User: The target is a DUF427 domain-containing protein: MKEFEAMTDRPIKRPGPDHPITIEPNPARILVTVAGRVVADTRAALTLREASYPPVQYIPRKDVDMSLLERTDQSTYCPYKGDCAYYSLPLGGDCCVNAVWTYEAPFAPVAAIENHLAFYPDRVEVAEEKAVR

The starting design is a 70-residue minibinder: QDYFADLDDDEQFWFREIQAFAEEAYRKGGISIAEVRRRAKSKIDPEYQHLWPVLRPKLDAFLAELEAEQ

Structure prediction before any mutation:
């Protein structure tokens, strides 16, 4: 009830010197597996860095095997990024419920992560293979 | 008890969210303390899950207060 009607009551914040957000291409190969199955394989991930927080790898949706994912009703809201939607990976069982997230309509300062998915690294196997520079 | 004294702005925002969830779930929803603790982490946006180690001890203290009111 309130979620539908209270959209305008939610804070909206812009990145700045006191809370920086950067998004940069990651040339490394990012490989995501669950129960021995490859879920994602990309060399086009974006690394999002926010304030002093751990970086997050955002994987282009086109590089994710979406047939292994189930969209769920879970949602959260980030004042910097917008509404967050979630997917589960059924092959991973209970630990992989809502283990994948995406911002389907990210706010303008982080628009680059539109059509990208991110995975909780403690719930799936994520391997990063450095690119030769 | 001032759970917010040592928290930065993001930590305060997310502690308010999980505190509000815990009050609603326990006092009004009848959800056990154990179940509230299991669900509380998921109320934090995925980009802020790394705050959980800071927020969890404060939530545990708050849950103990809620339970003691029984």
């Amino acid at each position: 009830m309130k979620e539908f009607e209270a959209m305008t009551d939610r804070p909206i914040k812009r990145p700045g010197p006191d809370h920086p957000i950067t998004i940069e291409p990651n040339p490394a190969r990012i490989l995501v597996t669950v129960a021995g199955r490859v879920v994602a394989d990309t060399r086009a991930a974006l690394t999002l860095r926010e304030a002093s927080y751990p970086p997050v790898q955002y994987i282009p949706r086109k590089d994710v095997d979406m047939s292994l994912l189930e969209r769920t009703d879970q949602s959260t809201y980030c004042p910097y990024k917008g509404d967050c939607a979630y997917y589960s990976l059924p092959l991973g069982g209970d630990c992989c419920v809502n283990a994948v997230w995406t911002y389907e309509a990210p706010f303008a300062p982080v628009a680059a992560i539109e059509n990208h998915l991110a995975f909780y690294p403690d719930r799936v196997e994520v391997a990063e293979e450095k690119a030769v520079r | 008890q001032d759970y917010f004294a040592d928290l930065d702005d993001d930590e305060q925002f997310w502690f308010r969210e999980i505190q509000a969830f815990a009050e609603e779930a326990y006092r009004k929803g009848g959800i056990s303390i154990a179940e509230v603790r299991r669900r509380a982490k998921s109320k934090i946006d995925p980009e802020y899950q790394h705050l959980w180690p800071v927020l969890r001890p404060k939530l545990d203290a708050f849950l103990a207060e809620l339970e003691a009111e029984q």

Where do they meet?

Expert: Mostly at the binder's third helix and the loop before it. Binder residues Asp45 to His50 lie against target strands and loops rich in aromatics, including Tyr53, Tyr86, Trp101, Tyr103 and Tyr120. The binder's first helix also reaches target Pro11 and His19. All structures and binding effects here are computed, reflecting how a model judges the interface, and none is measured.

User: What does E47Y do to the binder?

Expert: It makes it less likely to bind, by the model. Glu47 rests against target Val56, Lys81 and Trp101 and hydrogen-bonds to Tyr58, though it sits near the like-charged Glu50. Tyrosine removes that charge, but the mutant has no reliable predicted placement. The ring may be too bulky here.

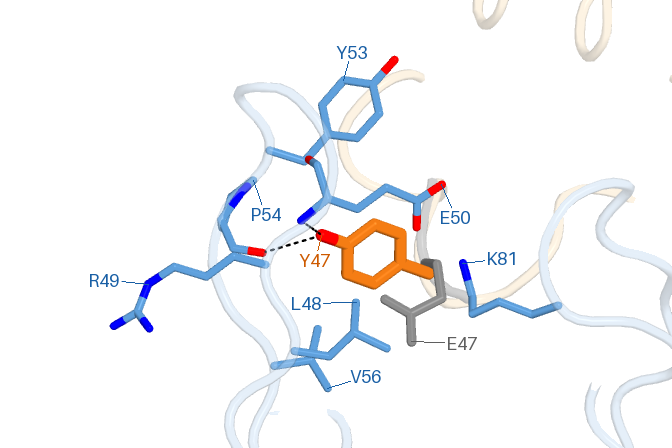
E47Y, with the old side chain gray, the new one orange, and target residues including Glu50, Val56 and Lys81 blue. Here and below, any dashes link polar atoms that lie close in one sampled model; the text follows the consensus of the predictions, so the two can differ.

User: What about D45I, P46I and E47L together?

Expert: This mutant is also predicted to be less likely to bind than the starting design, which remains the current lead. Asp45 hydrogen-bonds to target Thr76 and Tyr103, which isoleucine cannot do, and Pro46 nestles among target Cys84, Tyr86, Trp101 and Tyr120. The new contacts are uncertain, and no single edit can be blamed.

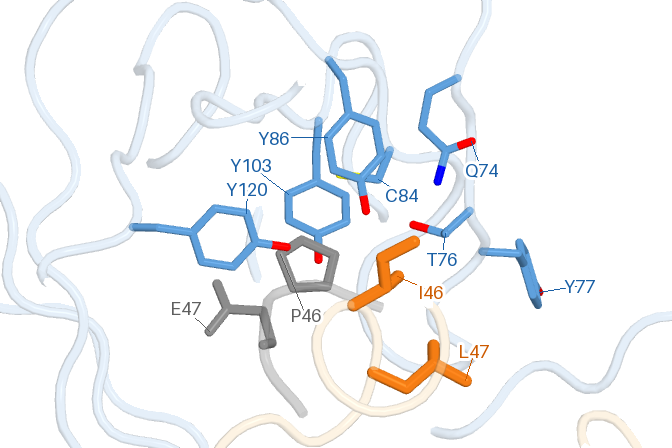
E47L and P46I, overlaid on the earlier design's pose, with target Cys84, Tyr86 and Tyr120.

User: And Y48K?

Expert: Binding becomes less likely, by the model. Tyr48 lies against target Tyr53 and Cys78 and hydrogen-bonds to Glu50. Lysine could in principle pair with that glutamate, but no dependable pose emerges. Perhaps a flexible, charged chain is costly to bury here.

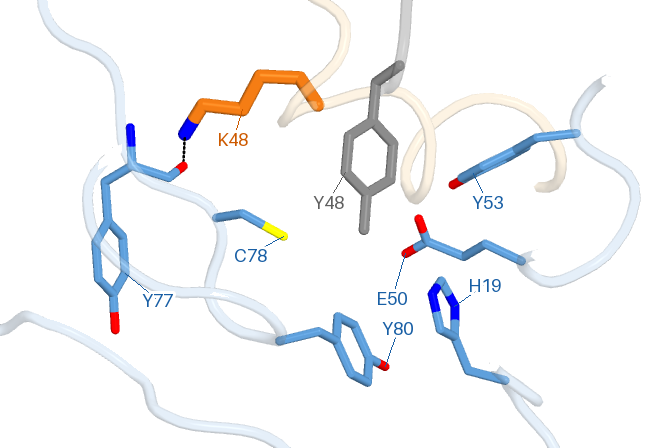
Y48K beside target Glu50, Tyr53 and Cys78.

User: How do F13Y, E47P and H50F fare together?

Expert: The model finds this mutant far more likely to bind, and it becomes the current lead with all three edits. Tyr13 keeps the contact with target Pro11 and adds Pro79. Pro47 retains target Trp101 while giving up glutamate's other contacts and its repulsion with Glu50. Phe50 covers target Tyr53 and Pro54, as histidine did. Elsewhere, binder Asp45 now leans on target Tyr103, and binder Gln49 gains a hydrogen bond to target Tyr120.

Proline may steady the start of the helix, and phenylalanine may better suit a nonpolar patch, but this mutant cannot separate their contributions.

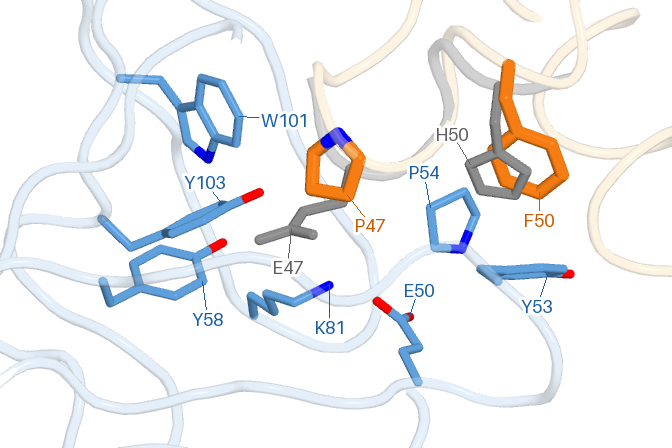
E47P and H50F with target Glu50, Tyr53, Pro54 and Trp101.

User: What follows from Y13M, K43H and F50I?

Expert: The design is much less likely to bind than the current lead, by the model. The edits replace the rings facing target Pro11 and Pro79 and target Tyr53 and Pro54, along with a lysine that only grazes target Gln74 and Thr76. Without a trustworthy pose, the contacts cannot show which edit matters.

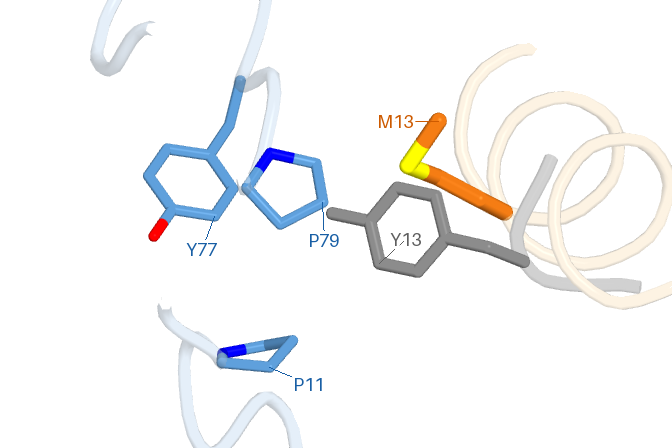
Y13M near target Pro11, Tyr77 and Pro79.

User: And Y13F, F50H and K58H?

Expert: Predicted binding is far less likely, and the placement is uncertain. Two edits restore starting residues, while Lys58 has no consistent contact with the target. This suggests that Pro47 alone may not account for the earlier gain, although K58H could have an effect of its own.

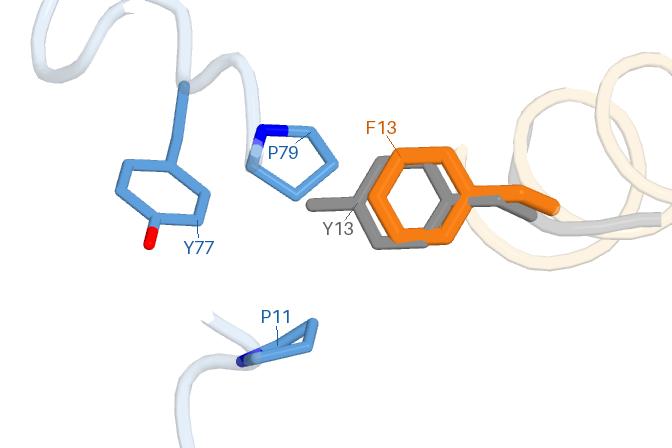
Y13F near target Pro11, Tyr77 and Pro79.

User: What does P46L do by itself?

Expert: It leaves the design far less likely to bind, by the model. Pro46 fits against target Cys84 and the rings of Tyr86, Trp101 and Tyr120, whereas the leucine mutant finds no convincing position. Both residues are nonpolar, so proline's compact shape or rigid backbone probably matters.

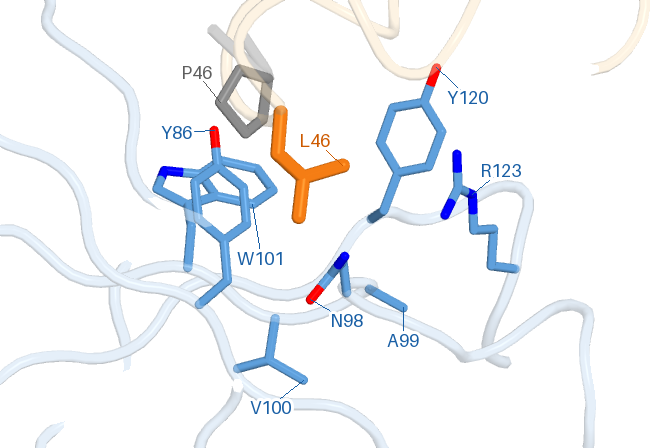
P46L among target Tyr86, Trp101 and Tyr120.

User: What about I44T, in the loop?

Expert: The model rates it much less likely to bind and cannot place it securely. Ile44 only brushes target Thr76 and Tyr86, so its contacts do not explain the drop. It may support the loop's shape in a way that the smaller, polar threonine cannot.

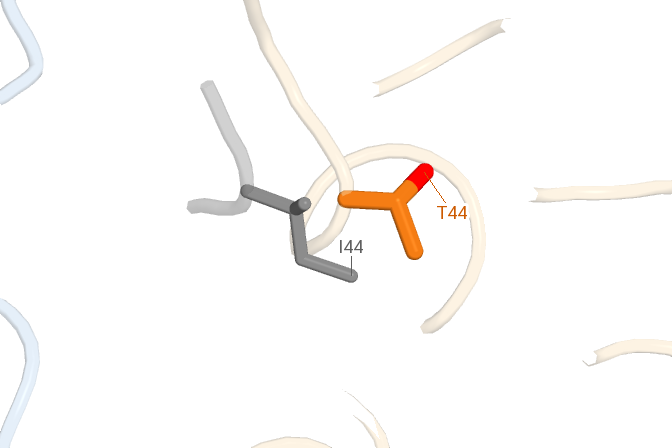
I44T, with no target residue close enough to be drawn.

User: And Y48F?

Expert: This mutant is far less likely to bind, in the prediction, and its pose is unresolved. Phenylalanine keeps the ring that meets target Tyr53 and Cys78 but lacks the hydroxyl that bonds to Glu50. One reading is that a large ring beside that carboxylate is tolerated only if it offers a hydrogen bond.

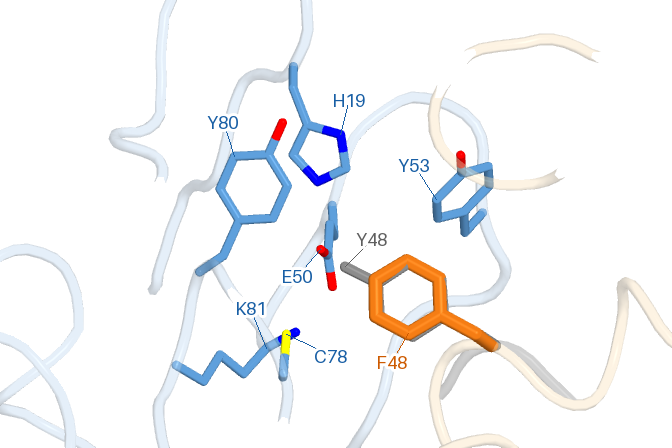
Y48F, overlaid on the earlier design's pose, with target Glu50, Tyr53 and Cys78.

User: How does Q49L fare?

Expert: By the model, binding is much less likely. Gln49 both rests on target Tyr120 and hydrogen-bonds to it. Leucine is similar in size but has no polar group. The missing bond is a plausible cause, though there is no reliable pose to confirm it.

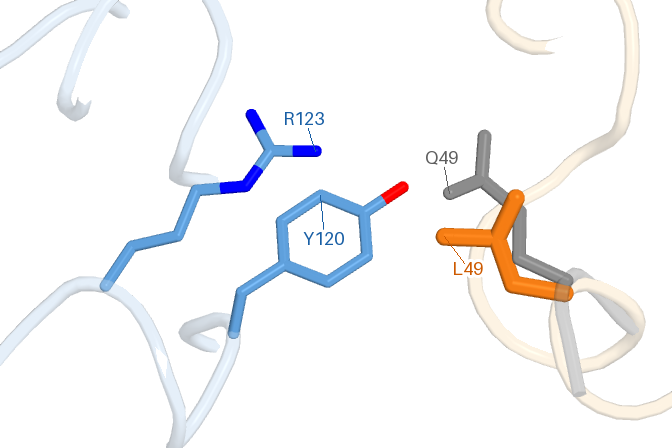
Q49L, overlaid on the earlier design's pose, with target Tyr120 and Arg123.

User: What happens with F50I alone?

Expert: The design is more likely to bind, by the model, so Ile50 joins the current lead. It touches target Tyr53 and Pro54 just as phenylalanine did, and binder Leu51 now reaches Tyr53 too. The smaller, branched side chain may let the helix settle closer. The earlier loss involving F50I therefore probably comes from Y13M, K43H or the combination.

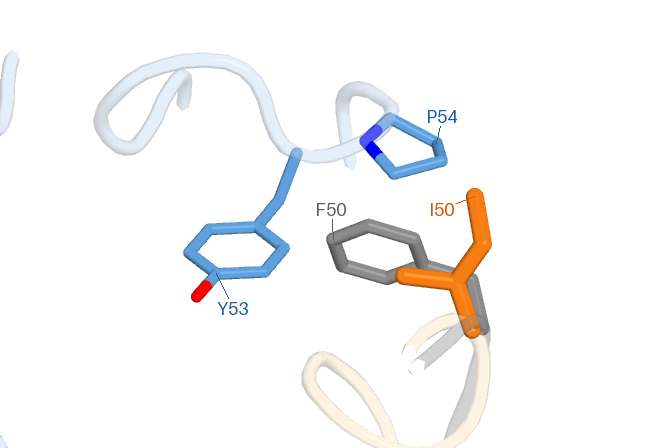
F50I against target Tyr53 and Pro54.

User: And I44Y?

Expert: The prediction makes it far less likely to bind than the current lead, with no clear placement. Ile44's glancing contacts with target Thr76 and Tyr86 again explain little. Since both a smaller and a larger replacement fare badly, isoleucine's fit within the binder may be what counts.

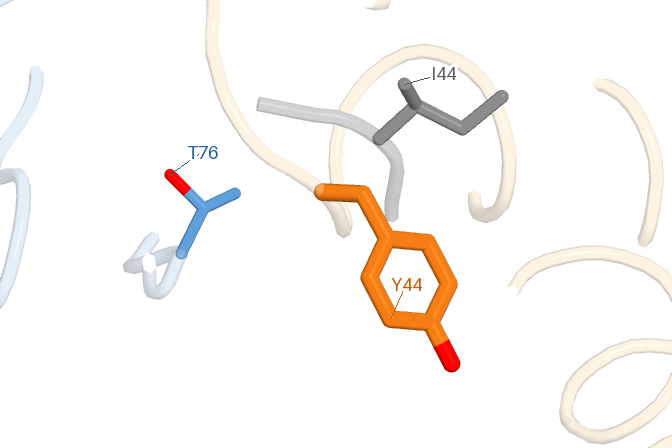
I44Y near target Thr76.

User: What do Y13V, Y48N and Q49L do together?

Expert: They make binding much less likely, by the model, and leave the new contacts unknown. The binder loses the Tyr13 ring on target Pro11 and Pro79, the Tyr48 ring on target His19, Tyr53 and Cys78, and the amide that bonds to target Tyr120. Q49L is already damaging alone, so this says little about the other two edits.

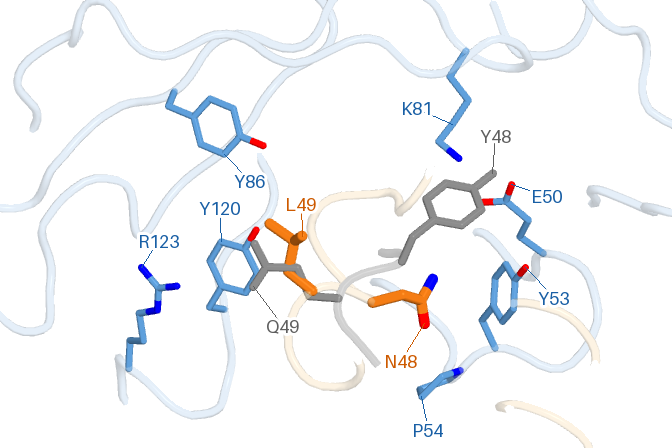
Y48N and Q49L with target Glu50, Tyr53 and Tyr120.

User: What about Y13F on its own?

Expert: It is less likely to bind, by the model, so Tyr13 stays. Phenylalanine still sits against target Pro11 and Pro79, so the contacts do not account for the difference. The comparison favors the hydroxyl, although no hydrogen bond from it to the target appears.

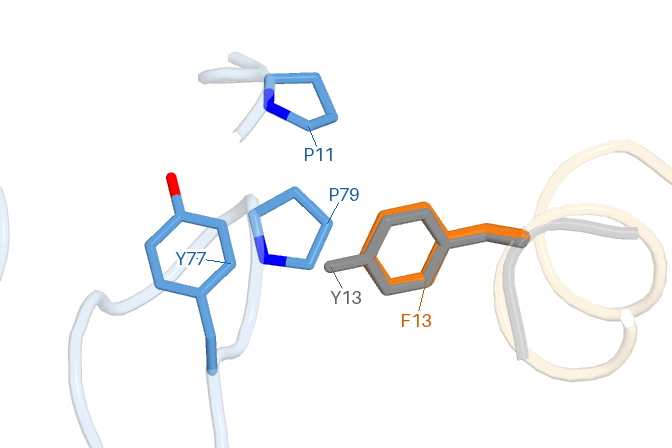
Y13F beside target Pro11, Tyr77 and Pro79.

User: And Y48A?

Expert: The model judges this mutant more likely to bind, and it becomes the current lead. Ala48 still touches target Tyr53 but gives up His19, Cys78 and the hydrogen bond to Glu50. Binder Asp10 now presses against target His19 and loses its bond to Tyr53, while binder Asp45 lets go of target Thr76. Like charges also draw close: binder Asp9 to target Asp18, and binder Asp45 to target Glu50.

These changes do not readily explain a gain. Alanine favors helices and may avoid crowding Glu50, leaving it open to water. That would fit the results with phenylalanine and lysine, which keep more bulk here without tyrosine's hydroxyl.

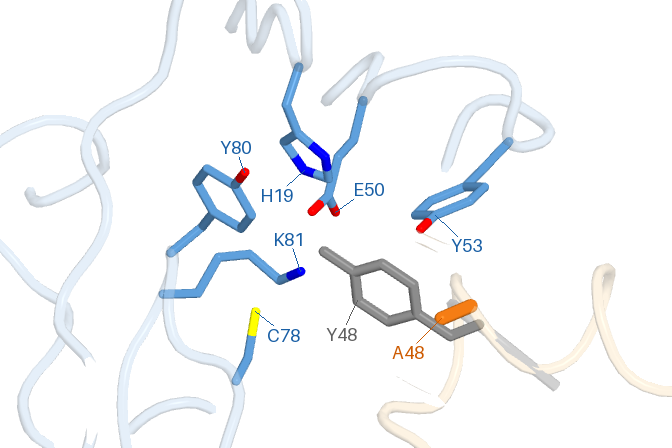
Y48A with target His19, Glu50, Tyr53 and Cys78.

User: What does D45H do?

Expert: It makes the design far less likely to bind, by the model. In the current lead, Asp45 forms a salt bridge with target Lys81, hydrogen-bonds to Tyr103 and touches Cys78. Histidine would relieve the repulsion with target Glu50, yet the mutant has no credible pose. The small carboxylate's pairings probably outweigh that repulsion.

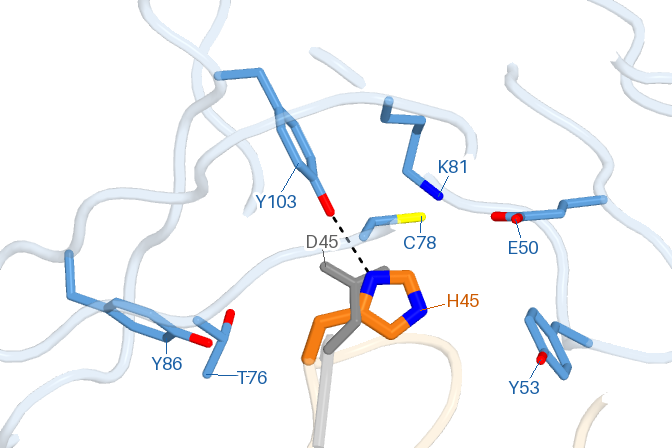
D45H among target Glu50, Cys78, Lys81 and Tyr103.

User: Which design is best overall?

Expert: The one carrying F13Y, E47P, Y48A and H50I. It has a confidently predicted interface and is far more likely to bind than the start, by the model. Its sequence is: QDYFADLDDDEQYWFREIQAFAEEAYRKGGISIAEVRRRAKSKIDPPAQILWPVLRPKLDAFLAELEAEQ

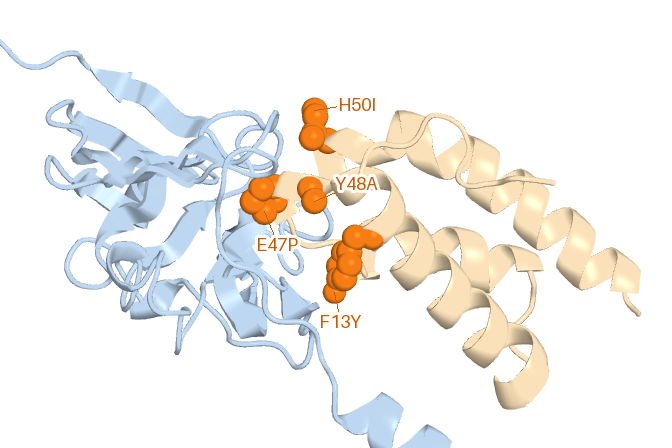
The final complex, with the target pale blue, the binder pale orange and side chains that differ from the start as orange spheres.

User: What does this target want from a binder?

Expert: The predictions favor a run of compact side chains at binder positions 45 to 51, fitted to the target's aromatic surface and held by specific polar contacts. Position 45 suits aspartate, facing target Lys81 and Tyr103, and position 49 suits glutamine, bonding to target Tyr120. Between them, Pro46 fits among target Tyr86, Trp101 and Tyr120. Pro47 ends up against target Tyr53, Val56 and Trp101, though its benefit is never isolated. Binder Ala48, Ile50 and Leu51 gather around target Tyr53, with alanine and isoleucine preferred to the rings they replace.

Outside that stretch, the predictions favor tyrosine over phenylalanine at 13, against target Pro11 and Pro79, and isoleucine at 44 despite its scant contact. They argue against threonine or tyrosine at 44, histidine at 45, leucine at 46 or 49, tyrosine at 47, and lysine or phenylalanine at 48. Even on this aromatic surface, close fit appears to matter more than added hydrophobic bulk.